# A nanobody interface with a toxin-antitoxin translational repressor

The starting design is a nanobody of 124 residues that sits against the helices and a strand of a cytotoxic translational repressor from a Cyanobacteriota toxin-antitoxin system. All structures and effects described here are computed, and none has been measured.

Target sequence: MKLEVRYARSFLQDLQNLESAAYEQIYKFVFHEFMQFNQIQDLPELHRISADAIFYRFSVDQYLIGIEVTGHIVKFLRVLPKPDI

Starting design: EVQVVESGGGLVQPGGSLRLSCAASGFTPGEYILLMAWYRQAPGNQHERVAIIILDIVIRYRDSVKGRFTISRDNAKNTGYLQMNSLKSEDTAVYYCATLVQRGYRAKSTKEYWGQGTQVTVSS

Predicted complex (target, then binder):
Amino acid sequence: MKLEVRYARSFLQDLQNLESAAYEQIYKFVFHEFMQFNQIQDLPELHRISADAIFYRFSVDQYLIGIEVTGHIVKFLRVLPKPDI
Amino acid sequence: EVQVVESGGGLVQPGGSLRLSCAASGFTPGEYILLMAWYRQAPGNQHERVAIIILDIVIRYRDSVKGRFTISRDNAKNTGYLQMNSLKSEDTAVYYCATLVQRGYRAKSTKEYWGQGTQVTVSS
């Protein structure tokens, strides 16, 4: 399956504001490792957020990444720290 | 096939300035530059990323160059720039431009292209 990607301004602003170590982890995942996935179901700790199966979150290390999925298009929306719990 | 060529390097005294250019060409229809980054390598050292610009929104610098270097890009010309001010001897290195290029927003089409480098030498 050929996933297409989009990057919301909010995601890029979150990325810009990450401290250096977190920035490097998220940068590497999003821009280099993400292309290894053929389907979103393989993303680590993927959870559906909406009943209509459009909004999801998944994990990269200590961060949650929110995405919008429409067919084969994945739009990165936000990157936020995981809760401490 | 995308090709990346750096230019603008040279010999400069400490405190001087240089402006590096990164010209990208050879795009197939639908290919876009997603991001540009400048790396440098001094003899005996590993590559280190100096600056990165993603979609004109993310701009990050290595701590040792913050306030002295400015990255920018001109999307119409597929060209990036690194303005290097207040140069120090520790900035001496070969500077490389790397571009991440994507076709039609397809994740699997993503490819990284590197230039051959341009020498920057800062000495009195």
């Amino acid at each position: 399956m050929k996933l297409e990607v989009r990057y919301a301004r909010s995601f890029l602003q979150d990325l810009q504001n990450l401290e250096s170590a977190a920035y490097e982890q998220i940068y590497k995942f999003v821009f280099h490792e993400f292309m290894q996935f053929n389907q979103i179901q393989d993303l680590p700790e993927l959870h559906r957020i909406s009943a209509d199966a459009i909004f999801y979150r998944f994990s990269v290390d200590q961060y949650l990444i929110g995405i919008e999925v429409t067919g084969h298009i994945v739009k990165f929306l936000r990157v936020l720290p995981k809760p401490d719990i | 096939e995308v090709q990346v060529v750096e230019s603008g390097g040279g010999l400069v005294q400490p405190g001087g300035s240089l402006r590096l250019s990164c010209a990208a060409s050879g795009f197939t229809p639908g290919e876009y530059i997603l991001l540009m980054a400048w790396y440098r390598q001094a003899p005996g050292n590993q590559h280190e990323r100096v600056a990165i610009i993603i979609l004109d929104i993310v701009i990050r610098y290595r701590d040792s160059v913050k306030g002295r270097f400015t990255i920018s890009r001109d999307n119409a010309k597929n060209t990036g720039y690194l303005q290097m001010n207040s140069l120090k001897s520790e900035d001496t290195a070969v500077y490389y431009c790397a571009t991440l290029v994507q076709r039609g927003y397809r994740a699997k089409s993503t490819k990284e292209y590197w230039g051959q480098g341009t020498q920057v030498t800062v000495s009195s």

Numbering is sequential along each chain, and residues belong to the binder unless marked as the target's. L34, L35, I52, I54 and L100 gather around target Y27 and F31, while framework R49 forms a salt bridge with target E24. CDR2 follows the helix carrying target L12 and Q16, and the CDR3 backbone pairs with target L3 and V5.

## Step 1: L55A/Y105G

L55A/Y105G is predicted to be beneficial and becomes the current lead. L55 packs against target Y7 and L12, whereas alanine only grazes the latter. Y105 pairs with the backbone of target V5 and rests on target R6, while glycine just brushes target E4 and R6. I57 gains contact with target Q13, but the mostly reduced contacts do not explain the improvement.

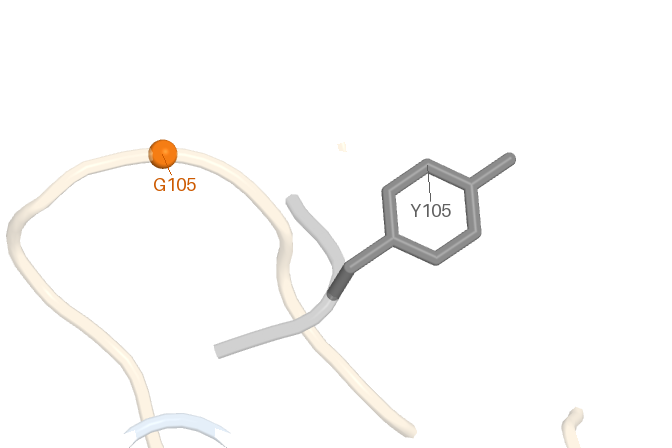
Y105G, with the old side chain gray and the new residue orange; target residues, blue elsewhere, are too distant to be drawn. Each close-up shows one of several predicted models, with close polar atoms joined by dashes; the description keeps to bonds found in a majority of the models.

## Step 2: D56Y/I59L

The prediction for D56Y/I59L is strongly deleterious, and the lead stands. D56 forms a salt bridge with target R9, and the I59 backbone hydrogen-bonds to target Q16. The variant cannot be placed reliably. Losing the charge pair may contribute, though neither mutation is isolated.

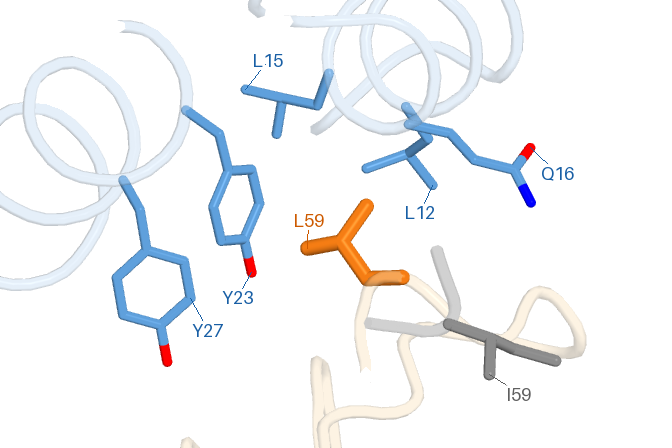
I59L beside target L12, L15, Q16, Y23 and Y27.

## Step 3: V58N/R60S

V58N/R60S is predicted to be highly deleterious and is dropped. V58 nestles among target L12, L15, Q16 and Y23, while R60 hydrogen-bonds to the nearby target backbone. No dependable pose remains, perhaps because asparagine is too polar, serine too short, or both.

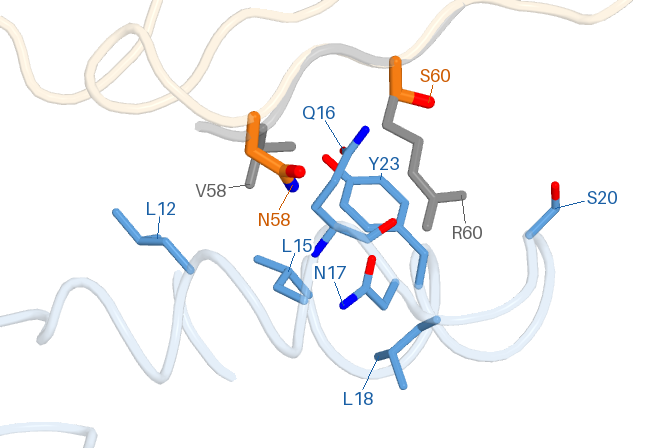
V58N/R60S overlaid on the lead's pose, near target L12, L15, Q16, L18 and Y23.

## Step 4: Y32W

Y32W is predicted to be strongly beneficial and joins the lead. This CDR1 tyrosine has no consistent target contact, and tryptophan only skims target R6. So faint a contact hardly explains the gain, although the larger ring might help organize the binder's own loops.

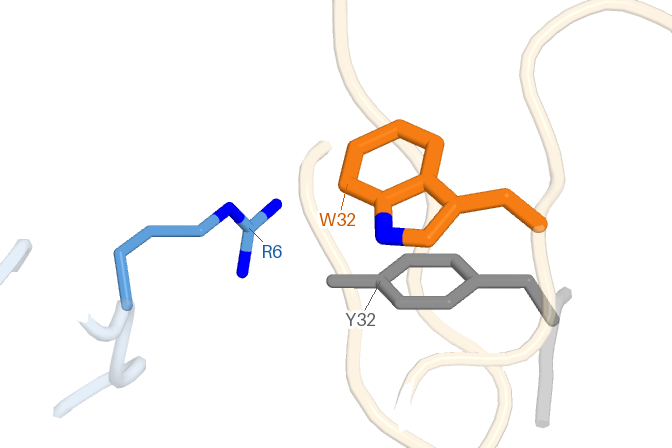
Y32W next to target R6.

## Step 5: R60Y/G104V

A strongly deleterious effect is predicted for R60Y/G104V, so the lead is retained. R60 hydrogen-bonds to target Q16 and L18 and lies against target Y23, while G104 grazes target R6. The variant's placement is uncertain. Tyrosine cannot reproduce arginine's array of hydrogen-bond donors, and valine may also constrain CDR3.

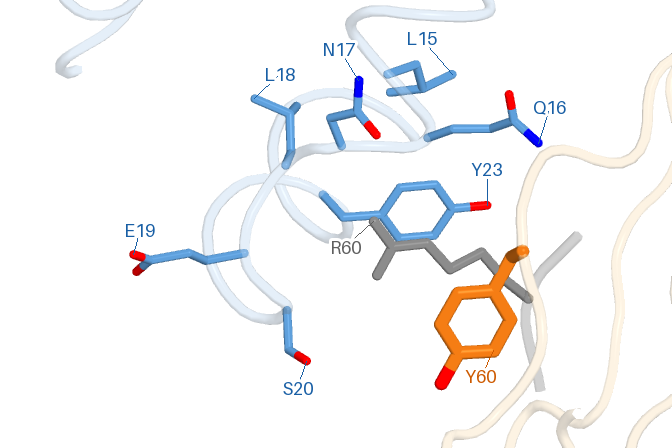
R60Y near target Q16, L18 and Y23.

## Step 6: R60Y/L100M

R60Y/L100M is also predicted to be highly deleterious and is set aside. Besides replacing the arginine, it alters the leucine resting on target F31, and no reliable pose emerges. Suspicion falls on R60Y, shared with the previous step, without clearing L100M.

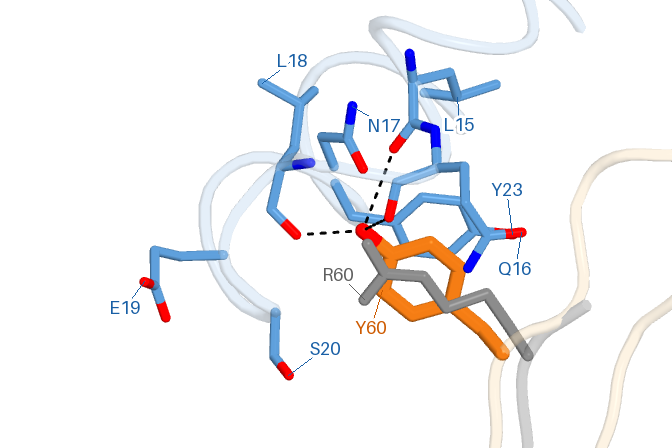
R60Y beside target L15 through S20 and Y23.

## Step 7: R60M/Q102A

For R60M/Q102A the prediction is strongly deleterious, leaving the lead unchanged. Q102 hydrogen-bonds to the backbone of target V5 and touches target R6. Both mutations remove hydrogen-bonding groups, and either could account for the variant's poorly defined pose.

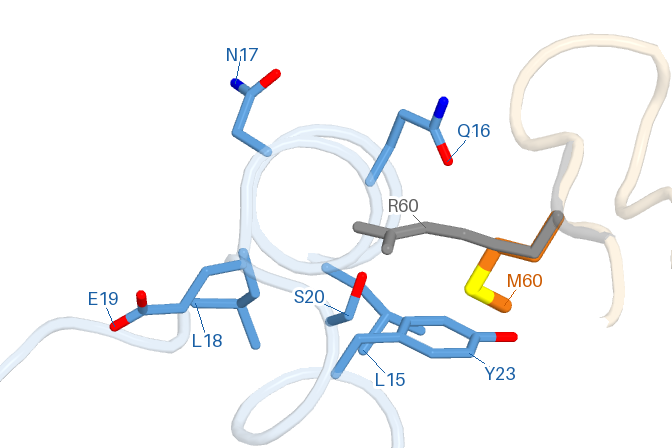
R60M overlaid on the lead's pose, near target Q16, L18 and Y23.

## Step 8: K108R

K108R is predicted to be deleterious and is not kept. In the current lead, the lysine lies against target R6 and I73. Arginine instead meets target K2 and hydrogen-bonds to target N38 and the backbone of target Q36. Charge is conserved, so the cost may lie in repositioning the loop.

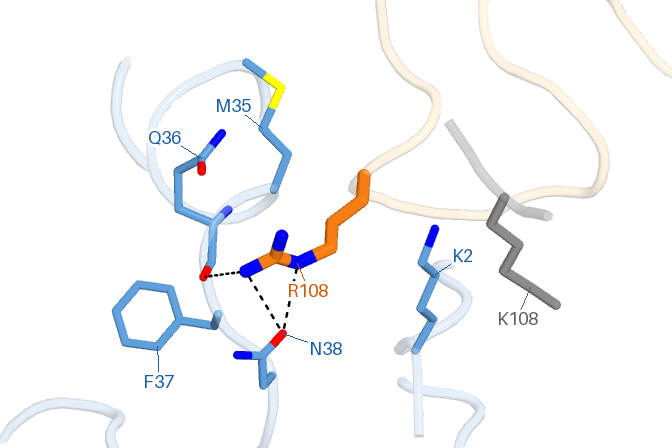
K108R among target K2, M35, Q36, F37 and N38.

## Step 9: I57M

I57M is predicted to be strongly deleterious, and the lead stands. Isoleucine contacts target R9, L12 and Q13. Methionine loses the last of these, and neighboring V58 loses target Y23. A compact, branched side chain may seat CDR2 on the helix better than a flexible one of similar size.

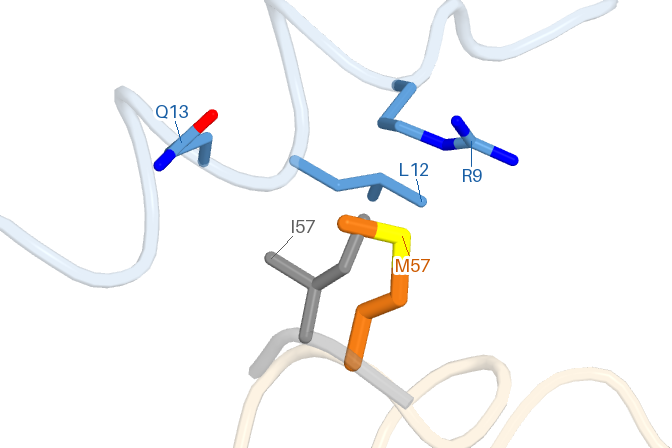
I57M against target R9, L12 and Q13.

## Step 10: Q102R/R103Q

The predicted effect of Q102R/R103Q is neutral, and neither mutation is carried forward. Position 102 trades its hydrogen bond with target V5 for one with target Y7, while position 103 loses its backbone bond to target R6. New contacts from L100 to target H32 and from K108 to target M35 may compensate.

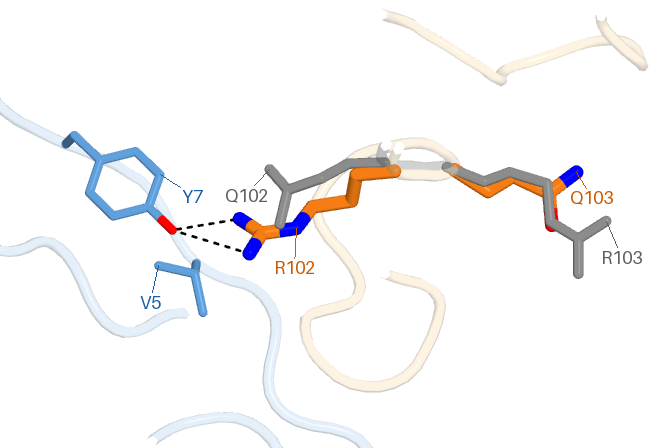
Q102R/R103Q with target V5 and Y7.

## Step 11: K108A/S109D

K108A/S109D is predicted to be deleterious and is discarded. Position 108 leaves target R6 and I73 for target K2. S109 only brushes target E4 and R6, whereas aspartate forms a salt bridge with target K2. This charge pair and added packing by R106 and A107 apparently fail to repay the rearrangement.

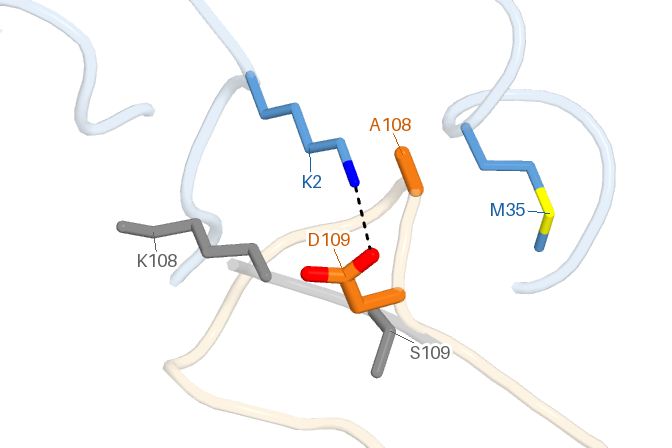
K108A/S109D near target K2 and M35.

## Step 12: D56Y/T110D

A highly deleterious result is predicted for D56Y/T110D, and the lead remains. Tyrosine gives up the salt bridge to target R9 and finds no steady partner. Position 110 loses its hydrogen bonds to target E4 and merely grazes target M35 and Q36. Either loss could be responsible.

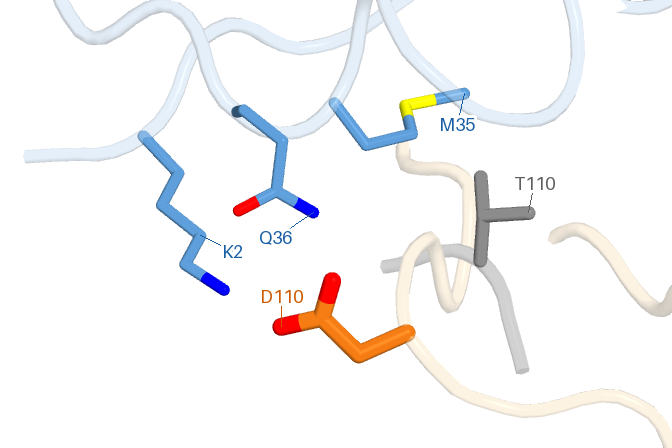
T110D near target K2, M35 and Q36.

## Step 13: R60E

R60E alone is predicted to be strongly deleterious and is rejected. Arginine hydrogen-bonds to the backbone of target Q16 and L18, whereas the glutamate variant has no trustworthy pose. Backbone carbonyls exposed at the end of a helix generally favor donors and positive charge, so a carboxylate is probably a poor match.

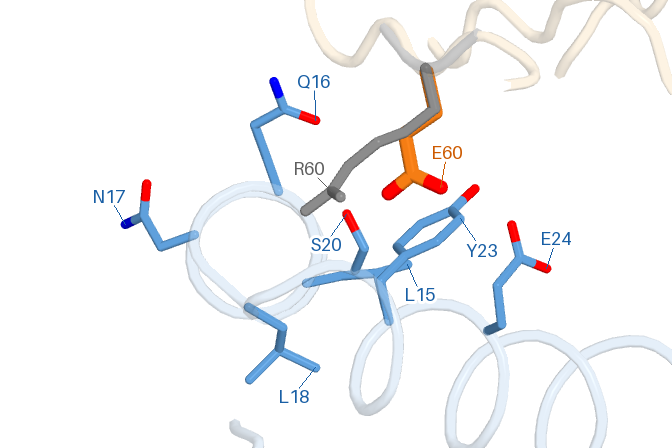
R60E overlaid on the lead's pose, near target Q16, L18, Y23 and E24.

## Step 14: R60L

R60L is likewise predicted to be strongly deleterious, and arginine stays. Leucine could in principle preserve packing with target Y23, yet the complex is poorly defined. Hydrophobic contact seems unable to replace arginine's reach, charge and hydrogen bonds.

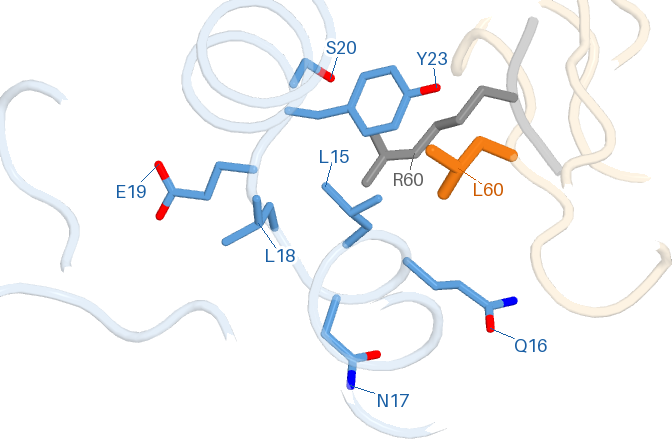
R60L beside target Q16, L18 and Y23.

## Step 15: I59T/R103K

I59T/R103K is predicted to be neutral, so the lead is unchanged. Threonine keeps the hydrogen bond to target Q16, plausibly because the binder's backbone makes it. Position 103 loses its bond to target R6, and L100 its contact with target F31, at no evident net cost.

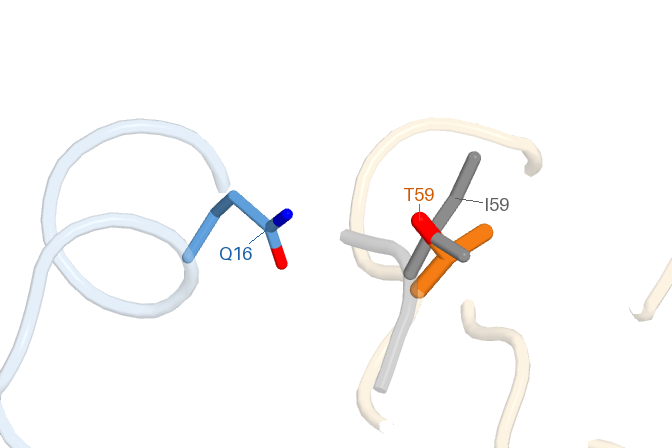
I59T next to target Q16.

## Step 16: R103K/G104N

The prediction for R103K/G104N is beneficial, and both mutations enter the lead. Lysine again lacks the backbone bond to target R6. Glycine grazes target R6, and asparagine lightly touches target E4 as well. These contacts leave the gain unexplained. The previous step hints that G104N matters, but it is never tested alone.

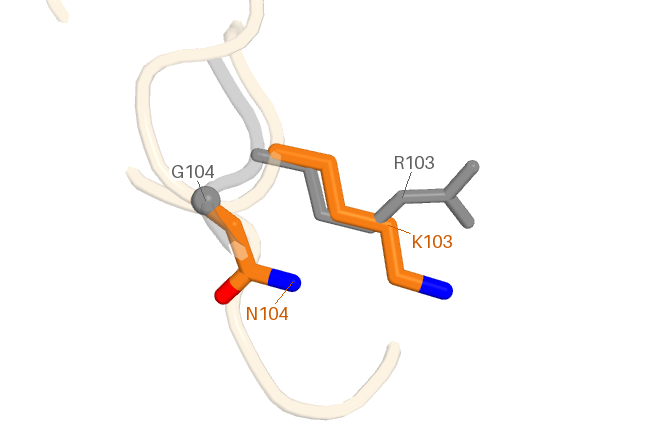
R103K/G104N, with no target residue near enough to be drawn.

## Step 17: G105D

G105D is predicted to be strongly deleterious and is not adopted. In the current lead, G105 pairs backbone to backbone with target V5. Aspartate keeps that bond and adds a salt bridge to target R6, but A107 no longer packs against target L3. The new charge pair may come at the expense of the loop's fit.

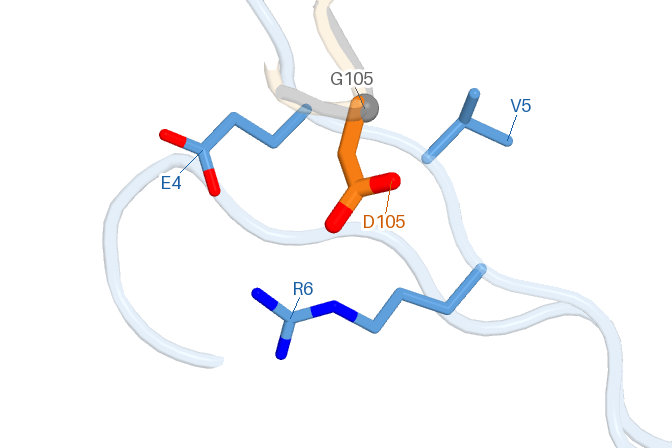
G105D with target E4, V5 and R6.

## The resulting design

The best design overall carries Y32W/L55A/R103K/G104N/Y105G, a combination predicted to be strongly beneficial relative to the start, and its interface is modelled with confidence.

Final design: EVQVVESGGGLVQPGGSLRLSCAASGFTPGEWILLMAWYRQAPGNQHERVAIIIADIVIRYRDSVKGRFTISRDNAKNTGYLQMNSLKSEDTAVYYCATLVQKNGRAKSTKEYWGQGTQVTVSS

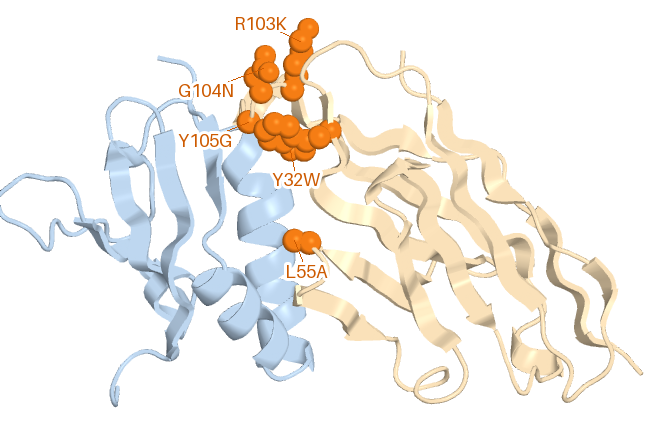
The final complex, with the target pale blue, the binder pale orange and side chains that differ from the start as orange spheres.

## What this target wants from a binder

The predictions favor arginine at position 60, donating hydrogen bonds to the backbone of target Q16 and L18, and branched hydrophobic residues at 57 and 58 against the helix bearing target L12. An acidic residue at 56 appears useful opposite target R9, although 56 and 58 are changed only alongside other positions. The favored design also retains L34, L35, I52, I54 and L100 around target Y27 and F31, and R49 opposite target E24, most of them untested.

In CDR3, the modelled interface relies on backbone pairing from G105 and A107 to target V5 and L3, with lysine preferred over arginine at 108. Tryptophan is favored at 32, as are the pairs A55/G105 and K103/N104, despite sparse side-chain contact.

The predictions argue against replacing R60, placing methionine at 57 or placing aspartate at 105. An added salt bridge or hydrogen bond is not enough to recommend a mutation here, since several variants gain one and are still predicted to be deleterious.